Q: The target is a polyketide cyclase/dehydrase/lipid transport protein from Actinomycetes.

Target sequence: MNVVLTGKLTVARPPEQAFELFTARGEERWVPGWQPRFPAPAPDDSAPGTVFETSADGRTTTWVVADRTPGRRVRYARVLPGVTAGTVTVELAEGAGGHSDVTVTYELTALTAAAEPELREFAAGYAGMLRHWSDAIAAALTEMDGGE

Starting minibinder: MELPEYRFRYRDDDIEVTTTIREEPDEDDDPDDVIDEFLRRFRRNGNDPLQPNGWIEIWVGDELLAVIRLRR

Modelled complex:
């Protein structure tokens, strides 16, 4: 089983600034419970070849930065061992009014038949997840403007 | 021969999402059952009855099977 999930949202910053929200450390600003761990020093956390890990629900996902065009695009390989593997791509374009049009694409393959129900649920929930992302990013940007 | 490809295109005032699902056929698979299961899960995630001006297109391969709209 394979899914391709392409979603578009708007971020109230130009691409160079909005890009920083989609790096491993940048997602800490707006993703609850997101705590990337770097097995090796990574001062540039979006450099191709960078590896980091995240954990949720007792499971660890391994991420590898596959490629990057600063301010425009970053792609990650994403592996949840024994469950799913694939890529996550974030692409940014200039939108109206100094905003960014952001496209986030998940391409995931279930590694076992037992993982297929979870992947179906992830796919069916992607629209809701994007809506929550849009709200969380907007809230984080308001806090940055108002106090930090 | 390649597997049937289910495509769901959802749009509302805030977001646009395309979901493509590729899975191996089961002998008991009915396209309507695959579509109904996706829509059940999709609605359970709060996307259908709460979204003004939303709609979803449903495709199997290159054939558009349905358009479902939410009205205010």
């Amino acid at each position: 089983m394979n899914v391709v999930l392409t979603g578009k949202l708007t971020v109230a910053r130009p691409p160079e600034q909005a890009f920083e929200l989609f790096t491993a450390r940048g997602e800490e600003r707006w993703v609850p419970g997101w705590q990337p761990r770097f097995p090796a020093p990574a001062p540039d956390d979006s450099a191709p070849g960078t590896v980091f890990e995240t954990s949720a629900d007792g499971r660890t996902t391994t991420w590898v930065v596959a490629d990057r065009t600063p301010g425009r695009r970053v792609r990650y390989a994403r592996v949840l061992p024994g469950v799913t593997a694939g890529t996550v791509t974030v692409e940014l374009a200039e939108g109206a009014g100094g905003h960014s049009d952001v496209t986030v694409t998940y391409e995931l393959t279930a590694l076992t038949a037992a993982a297929e129900p979870e992947l179906r649920e992830f796919a069916a929930g992607y629209a809701g997840m994007l809506r929550h992302w849009s709200d969380a990013i907007a809230a984080a940007l308001t806090e940055m403007d108002g106090g930090e | 021969m390649e597997l049937p490809e289910y495509r769901f295109r959802y749009r509302d005032d805030d977001i646009e999402v395309t979901t493509t699902i590729r899975e191996e056929p089961d002998e008991d698979d009915d396209p309507d059952d695959v579509i109904d299961e996706f829509l059940r899960r999709f609605r359970r995630n709060g996307n259908d009855p709460l979204q003004p001006n939303g709609w979803i297109e449903i495709w199997v391969g290159d054939e558009l099977l349905a358009v479902i709209r939410l009205r205010r």

A: All structures and outcomes here come from computation, not from measurement.

Q: The first round is p.Asp14Met, in a binder loop that grazes target Lys8 and Arg131. Which way, if any, does predicted binding move?

A: It stays about level, and the substitution is dropped. Methionine also brushes target Leu9, Ser134 and Asp135, probably too lightly to matter.

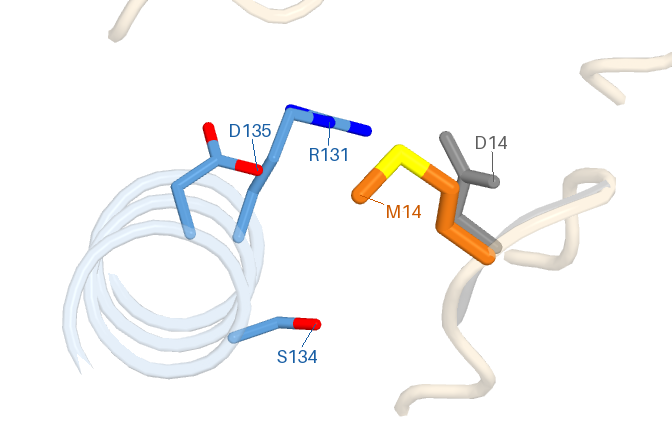
The p.Asp14Met site with target Arg131, Ser134 and Asp135; old side chains are gray, new ones orange and target residues blue. Throughout, dashed lines are the polar contacts of just the one model drawn; the text counts only contacts that most of the models share.

Q: Next come p.Thr19Val and p.Asn45Gln. Thr19, on the binder's second strand, rests on target Leu5; Asn45, on its helix, hydrogen-bonds to target Glu121 and lies against Gly125. True or false: predicted binding weakens.

A: False, it strengthens, and this becomes the best design so far. Val19 touches both target Leu5 and Ala123, while Gln45 adds a hydrogen bond to the backbone of target Glu121. Replacing a hydroxyl with a methyl may suit that nonpolar patch, and the longer amide reaches farther, but their shares cannot be separated.

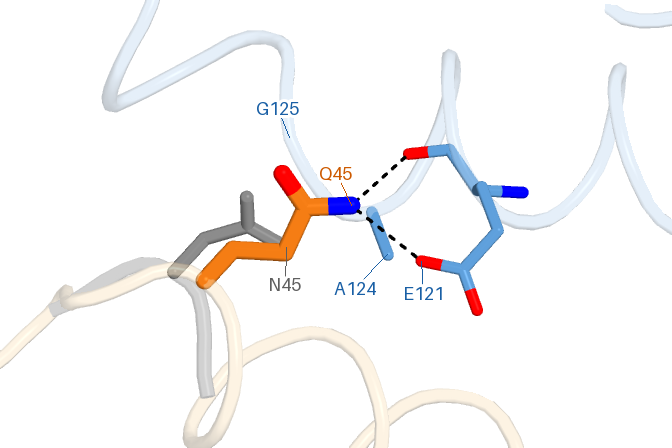
The p.Asn45Gln site with target Glu121, Ala124 and Gly125.

Q: Binder Tyr10, on the first strand, touches target Ala127 and hydrogen-bonds to Arg131. Binder loop residue Glu23 contacts target Met1 and forms a salt bridge with Arg120, near the like-charged Glu116. Is predicted binding better with p.Tyr10Phe and p.Glu23Gln?

A: No, about the same, so neither is kept. Phe10 retains the packing without the hydrogen bond, and Gln23 only skims target Met1 and Arg120. Shedding a repulsion may offset losing the salt bridge.

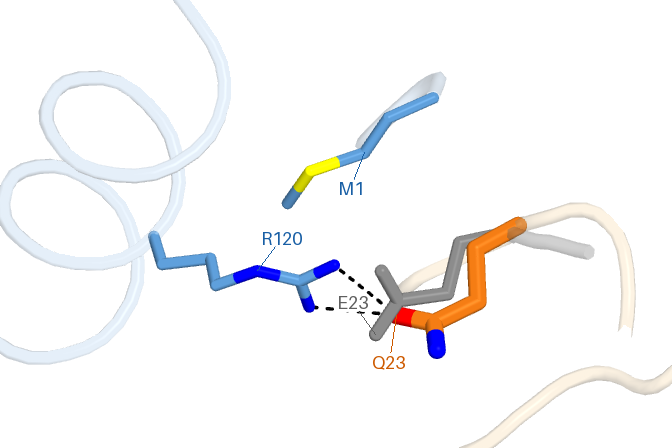
The p.Glu23Gln site with target Met1 and Arg120.

Q: How do p.Glu23Leu and p.Asn47Asp alter modelled recognition? Glu23 has those same partners, and binder loop residue Asn47 hydrogen-bonds to target Arg131.

A: It is essentially unchanged, and both are set aside. Leu23 keeps only target Met1, and Asp47 has no lasting contact. Binder Asp14 gains a salt bridge to target Arg131, and binder Ile15 and Val17 reach target Leu130, perhaps balancing this and other losses.

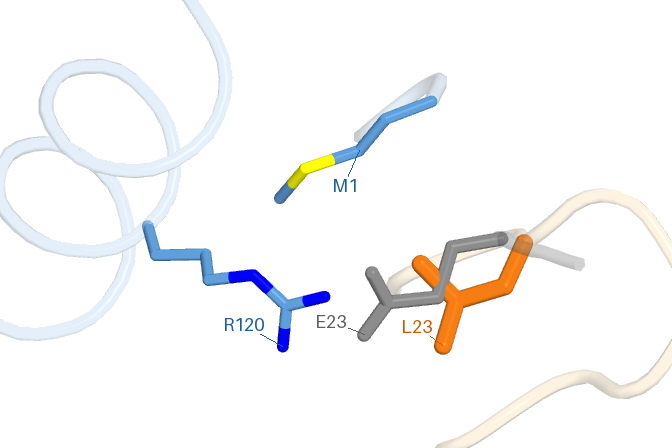
The p.Glu23Leu site with target Met1 and Arg120.

Q: Binder loop residue Ile15 leans on target Ala127 and Arg131. In what direction would p.Ile15Gln move predicted binding?

A: Upward, making this the best design so far. Gln15 still packs on target Ala127 and now hydrogen-bonds to its backbone and to Arg131. An amide can both donate and accept hydrogen bonds, which likely outweighs binder Tyr10 losing its bond to target Arg131.

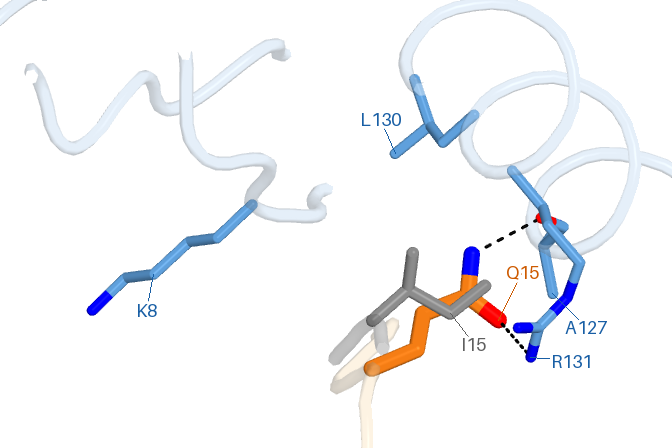
The p.Ile15Gln site with target Lys8, Ala127, Leu130 and Arg131.

Q: Binder Glu16, on the second strand, only brushes target Thr6, Gly7 and Lys8. True or false: p.Glu16Asp weakens predicted binding.

A: False; it hardly shifts, and Glu16 stays. Aspartate carries the same charge and makes the same faint contacts, so length seems unimportant here.

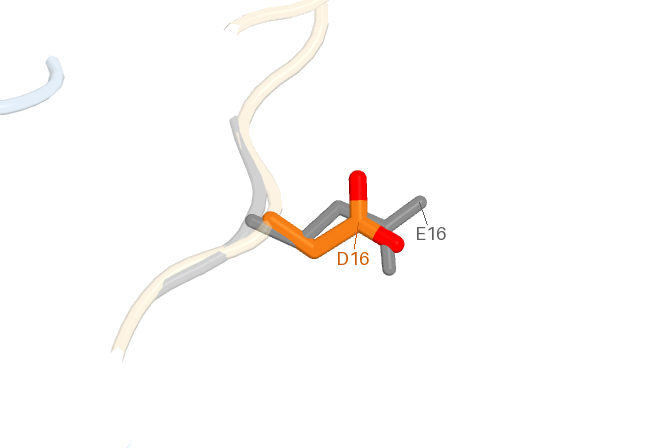
The p.Glu16Asp site, with no target residue near enough to draw.

Q: Binder strand residue Ile21 sits against target Val3, and binder helix residue Arg44 forms a salt bridge with target Glu121. Is predicted binding better with p.Ile21Asn and p.Arg44Glu?

A: No, far worse, and both are rejected. No reliable bound arrangement emerges. Asparagine would put a polar group against a nonpolar one, and glutamate would turn attraction into repulsion; either could be responsible.

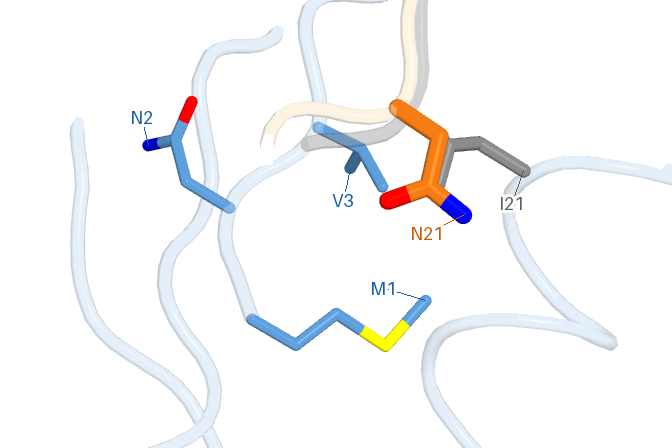
The p.Ile21Asn site with target Met1, Asn2 and Val3.

Q: What do p.Val19Trp and p.Phe38Tyr do to modelled recognition? Val19 touches target Leu5 and Ala123, and Phe38, on the binder's helix, touches target Ala124.

A: It worsens greatly, so neither is kept. The binder cannot be placed with confidence. Tryptophan may be too bulky between the target's strand and helix, or tyrosine's hydroxyl may fit poorly near the alanine.

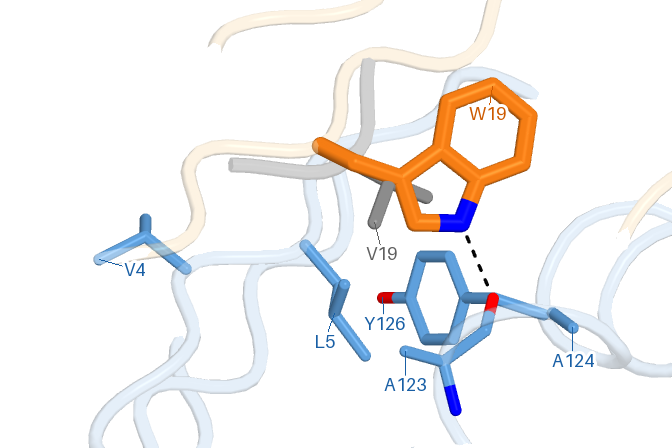
The p.Val19Trp site with target Val4, Leu5, Ala123, Ala124 and Tyr126.

Q: Binder Tyr10 rests on target Ala127, and binder Ile21 on target Val3. Where do p.Tyr10Asp and p.Ile21Tyr send predicted binding?

A: Steeply downward, and the pair is discarded. With no trustworthy complex, the reasons are guesses: aspartate replaces a packing ring with a charge, while tyrosine may crowd the space isoleucine fills.

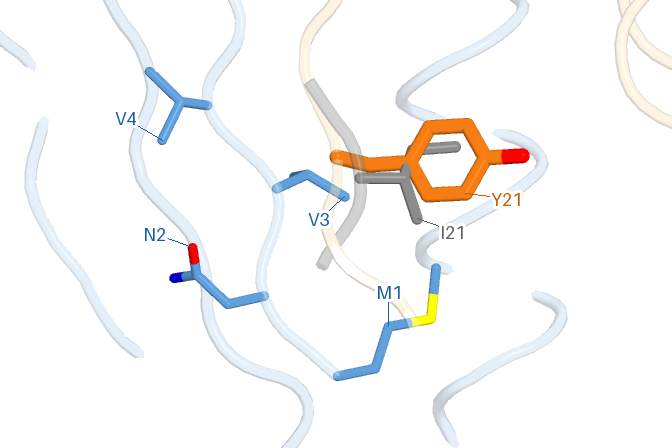
The p.Ile21Tyr site with target Met1, Asn2, Val3 and Val4.

Q: Neither binder helix residue Asp32 nor loop residue Asn47 now holds a steady target contact. True or false: p.Asp32Ala with p.Asn47Tyr weakens predicted binding.

A: False, it strengthens, giving a new best design so far. Ala32 stays clear of the target, and Tyr47 just grazes target Arg131. That arginine gains packing from binder Gln15 and a hydrogen bond from the backbone of binder Gly46. Binder Arg41 also packs on target Glu121, while binder Tyr10 and Phe42 loosen their contacts. The benefit may be indirect, and neither substitution can claim it alone.

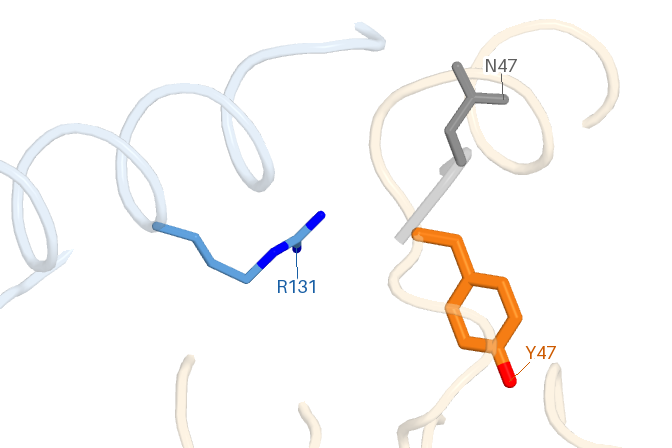
The p.Asn47Tyr site with target Arg131, the earlier binder overlaid on the new pose.

Q: Binder Gln51, in a loop, and Val67, on the fourth strand, have no stable target contacts. Is predicted binding better with p.Gln51Lys and p.Val67Ile?

A: No, much the same, and they are left out. Neither new side chain engages the target, which probably explains it.

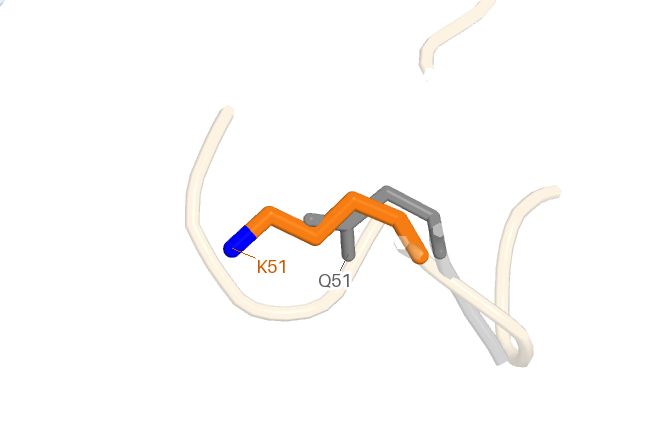
The p.Gln51Lys site, with no target residue near enough to draw.

Q: Binder Tyr10 now only skims target Ala127, and Ile68, on the binder's fourth strand, makes no steady contact. How do p.Tyr10Phe and p.Ile68Val alter modelled recognition?

A: It worsens sharply, and both are dropped. Neither new residue holds the target. Binder Phe38 slides from target Ala124 to Arg120, and target Arg131 loses its Gln15 packing and Gly46 bond. Phe10 was tolerated earlier in a different background, so valine may be disturbing the binder's core, but the contacts leave the cause unresolved.

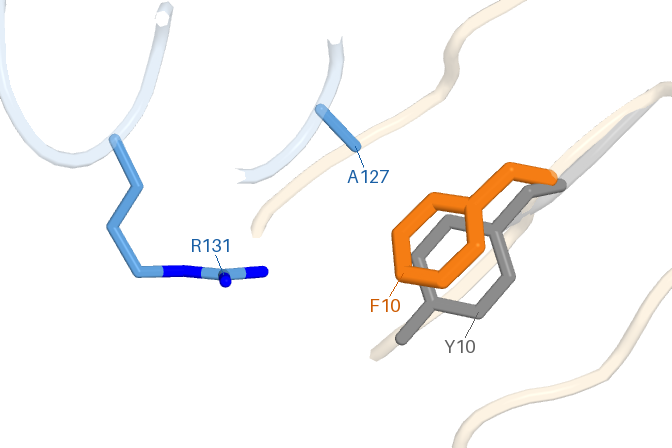
The p.Tyr10Phe site with target Ala127 and Arg131.

Q: Binder helix residue Phe42 lightly touches target Ala124 and Ala127. Which way does p.Phe42Val move predicted binding?

A: Far downward, with no dependable docking, so Phe42 stays. Such faint contacts hardly explain the drop; the large ring may support the binder's own helix-to-sheet packing.

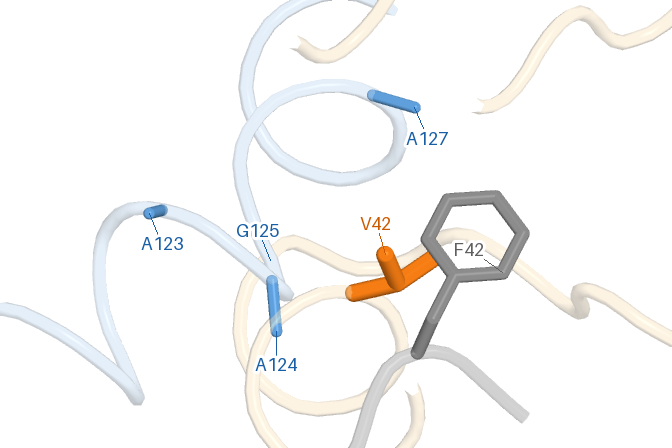
The p.Phe42Val site with target Ala123, Ala124, Gly125 and Ala127, the variant overlaid on the earlier pose.

Q: Now p.Phe42Val comes with p.Arg72Gln, at the binder's tail, which has no steady target contact. True or false: predicted binding weakens.

A: True, greatly, and the pair is rejected. Val42 reaches target Ala124 and Gln72 stays free, but the binder shifts, losing packing on target Glu121 and Arg131 and the Gly46 bond. The previous round points to valine as the likely cause.

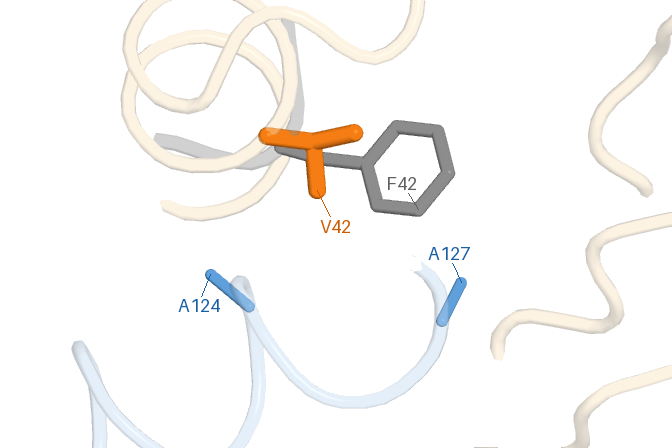
The p.Phe42Val site with target Ala124 and Ala127.

Q: Binder loop residue Asp13 has no lasting target contact. Is predicted binding better with p.Asp13Pro?

A: No, about the same, and Asp13 remains. Proline also stays off the target, and the loop apparently tolerates its rigidity.

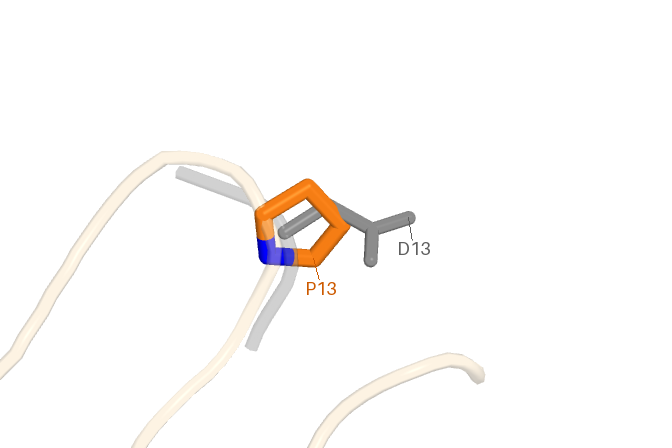
The p.Asp13Pro site, with no target residue near enough to draw.

Q: Binder Glu23 touches target Met1 and pairs with Arg120, while binder Phe38 lies on target Ala124. How do p.Glu23Arg and p.Phe38Met alter modelled recognition?

A: It deteriorates badly, and neither is kept. Arg23 puts a positive charge near target Arg120, Met38 moves onto that same residue, and the displaced binder loses contacts with target Glu121 and Arg131. Neutral residues were tolerated at binder position 23, so repulsion, loss of the ring, or both are plausible causes.

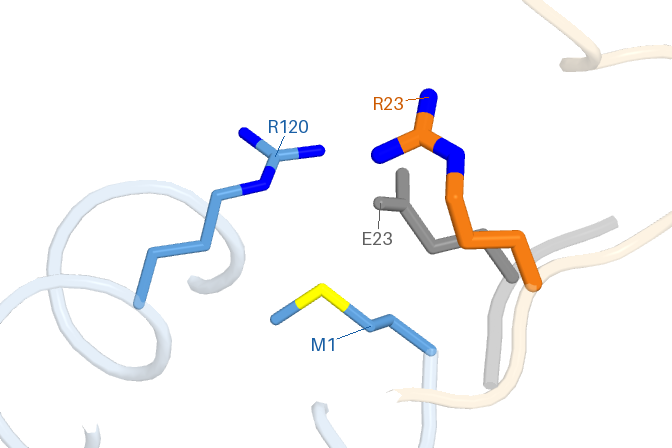
The p.Glu23Arg site with target Met1 and Arg120.

Q: Binder strand residue Arg22 hydrogen-bonds to target Asn2, both backbone to backbone and through a further bond. Binder helix residue Arg41 packs on target Arg120, Glu121 and Ala124, forming a salt bridge with Glu121. Where do p.Arg22Gln and p.Arg41Val take predicted binding?

A: Downward, so both arginines stay. Gln22 keeps only the backbone pairing, and Val41 touches target Glu121 and Ala124 without a salt bridge. Binder Gln15 also releases target Arg131. These polar losses probably outweigh a backbone bond gained between binder Glu16 and target Lys8.

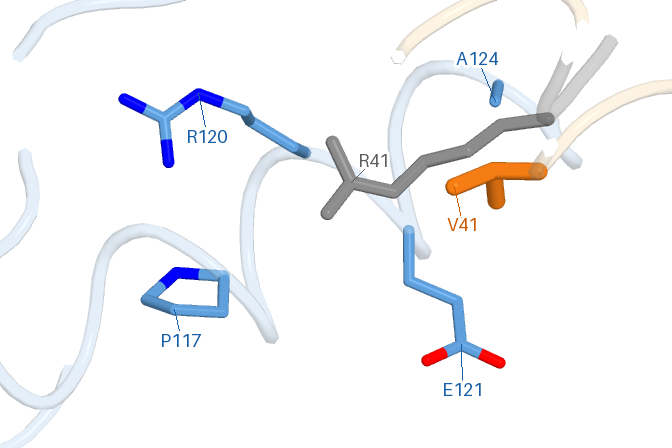
The p.Arg41Val site with target Pro117, Arg120, Glu121 and Ala124.

Q: Binder Gln15 hydrogen-bonds to target Arg131 and the Ala127 backbone, and binder Phe38 rests on target Ala124. True or false: p.Gln15Glu with p.Phe38Tyr weakens predicted binding.

A: True, by a wide margin, and both are discarded. Glu15 merely brushes target Lys8 and Leu9, while Tyr38 moves to target Arg120. Charged glutamate cannot donate a hydrogen bond to a backbone carbonyl, which may matter, although Tyr38 also featured in an earlier large drop.

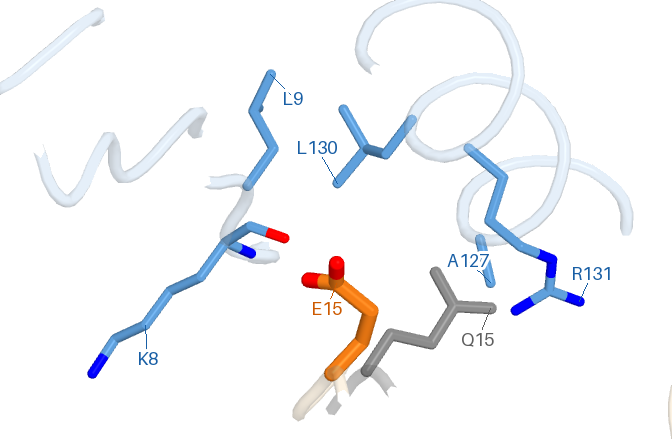
The p.Gln15Glu site with target Lys8, Leu9, Ala127, Leu130 and Arg131.

Q: Which design is best overall?

A: The one from round ten, carrying p.Ile15Gln, p.Thr19Val, p.Asp32Ala, p.Asn45Gln and p.Asn47Tyr. It is predicted to bind far better than the start, with a confidently modelled interface.

Final sequence: MELPEYRFRYRDDDQEVTVTIREEPDEDDDPADVIDEFLRRFRRQGYDPLQPNGWIEIWVGDELLAVIRLRR

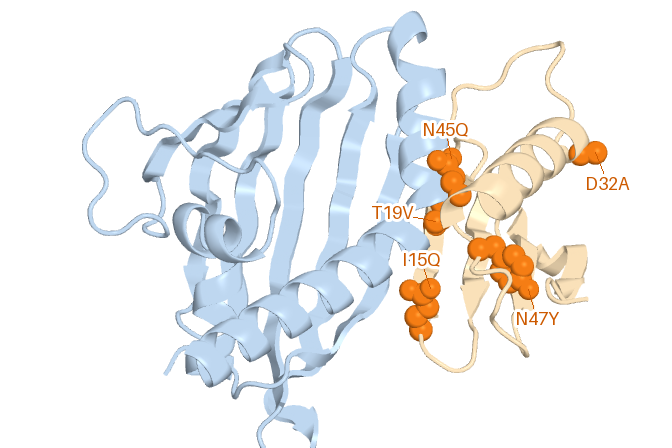
The final complex, with the target pale blue, the binder pale orange and side chains differing from the start as orange spheres.

Q: What does this target want from a binder?

A: The predictions favor a strand whose backbone, at binder positions 18, 20 and 22, pairs with target Thr6, Val4 and Asn2. Between these, modest nonpolar side chains, Val17, Val19 and Ile21, cover target Ala127, Leu5, Ala123 and Val3.

On the binder's helix, they favor phenylalanine at 38 and 42, with Arg41, Arg44 and Gln45 gathered around target Glu121. Target Arg131 is met by binder Gln15, whose amide also bonds to the target's Ala127 backbone, and by the binder's Gly46 backbone.

They disfavor shrinking binder Phe42 to valine. With less certainty, since these came in pairs, they also disfavor bulky rings at binder positions 19 and 21, a polar residue at 21, replacing Phe38, acids at 10, 15 or 44, a positive charge at 23, and giving up the arginines at 22 and 41.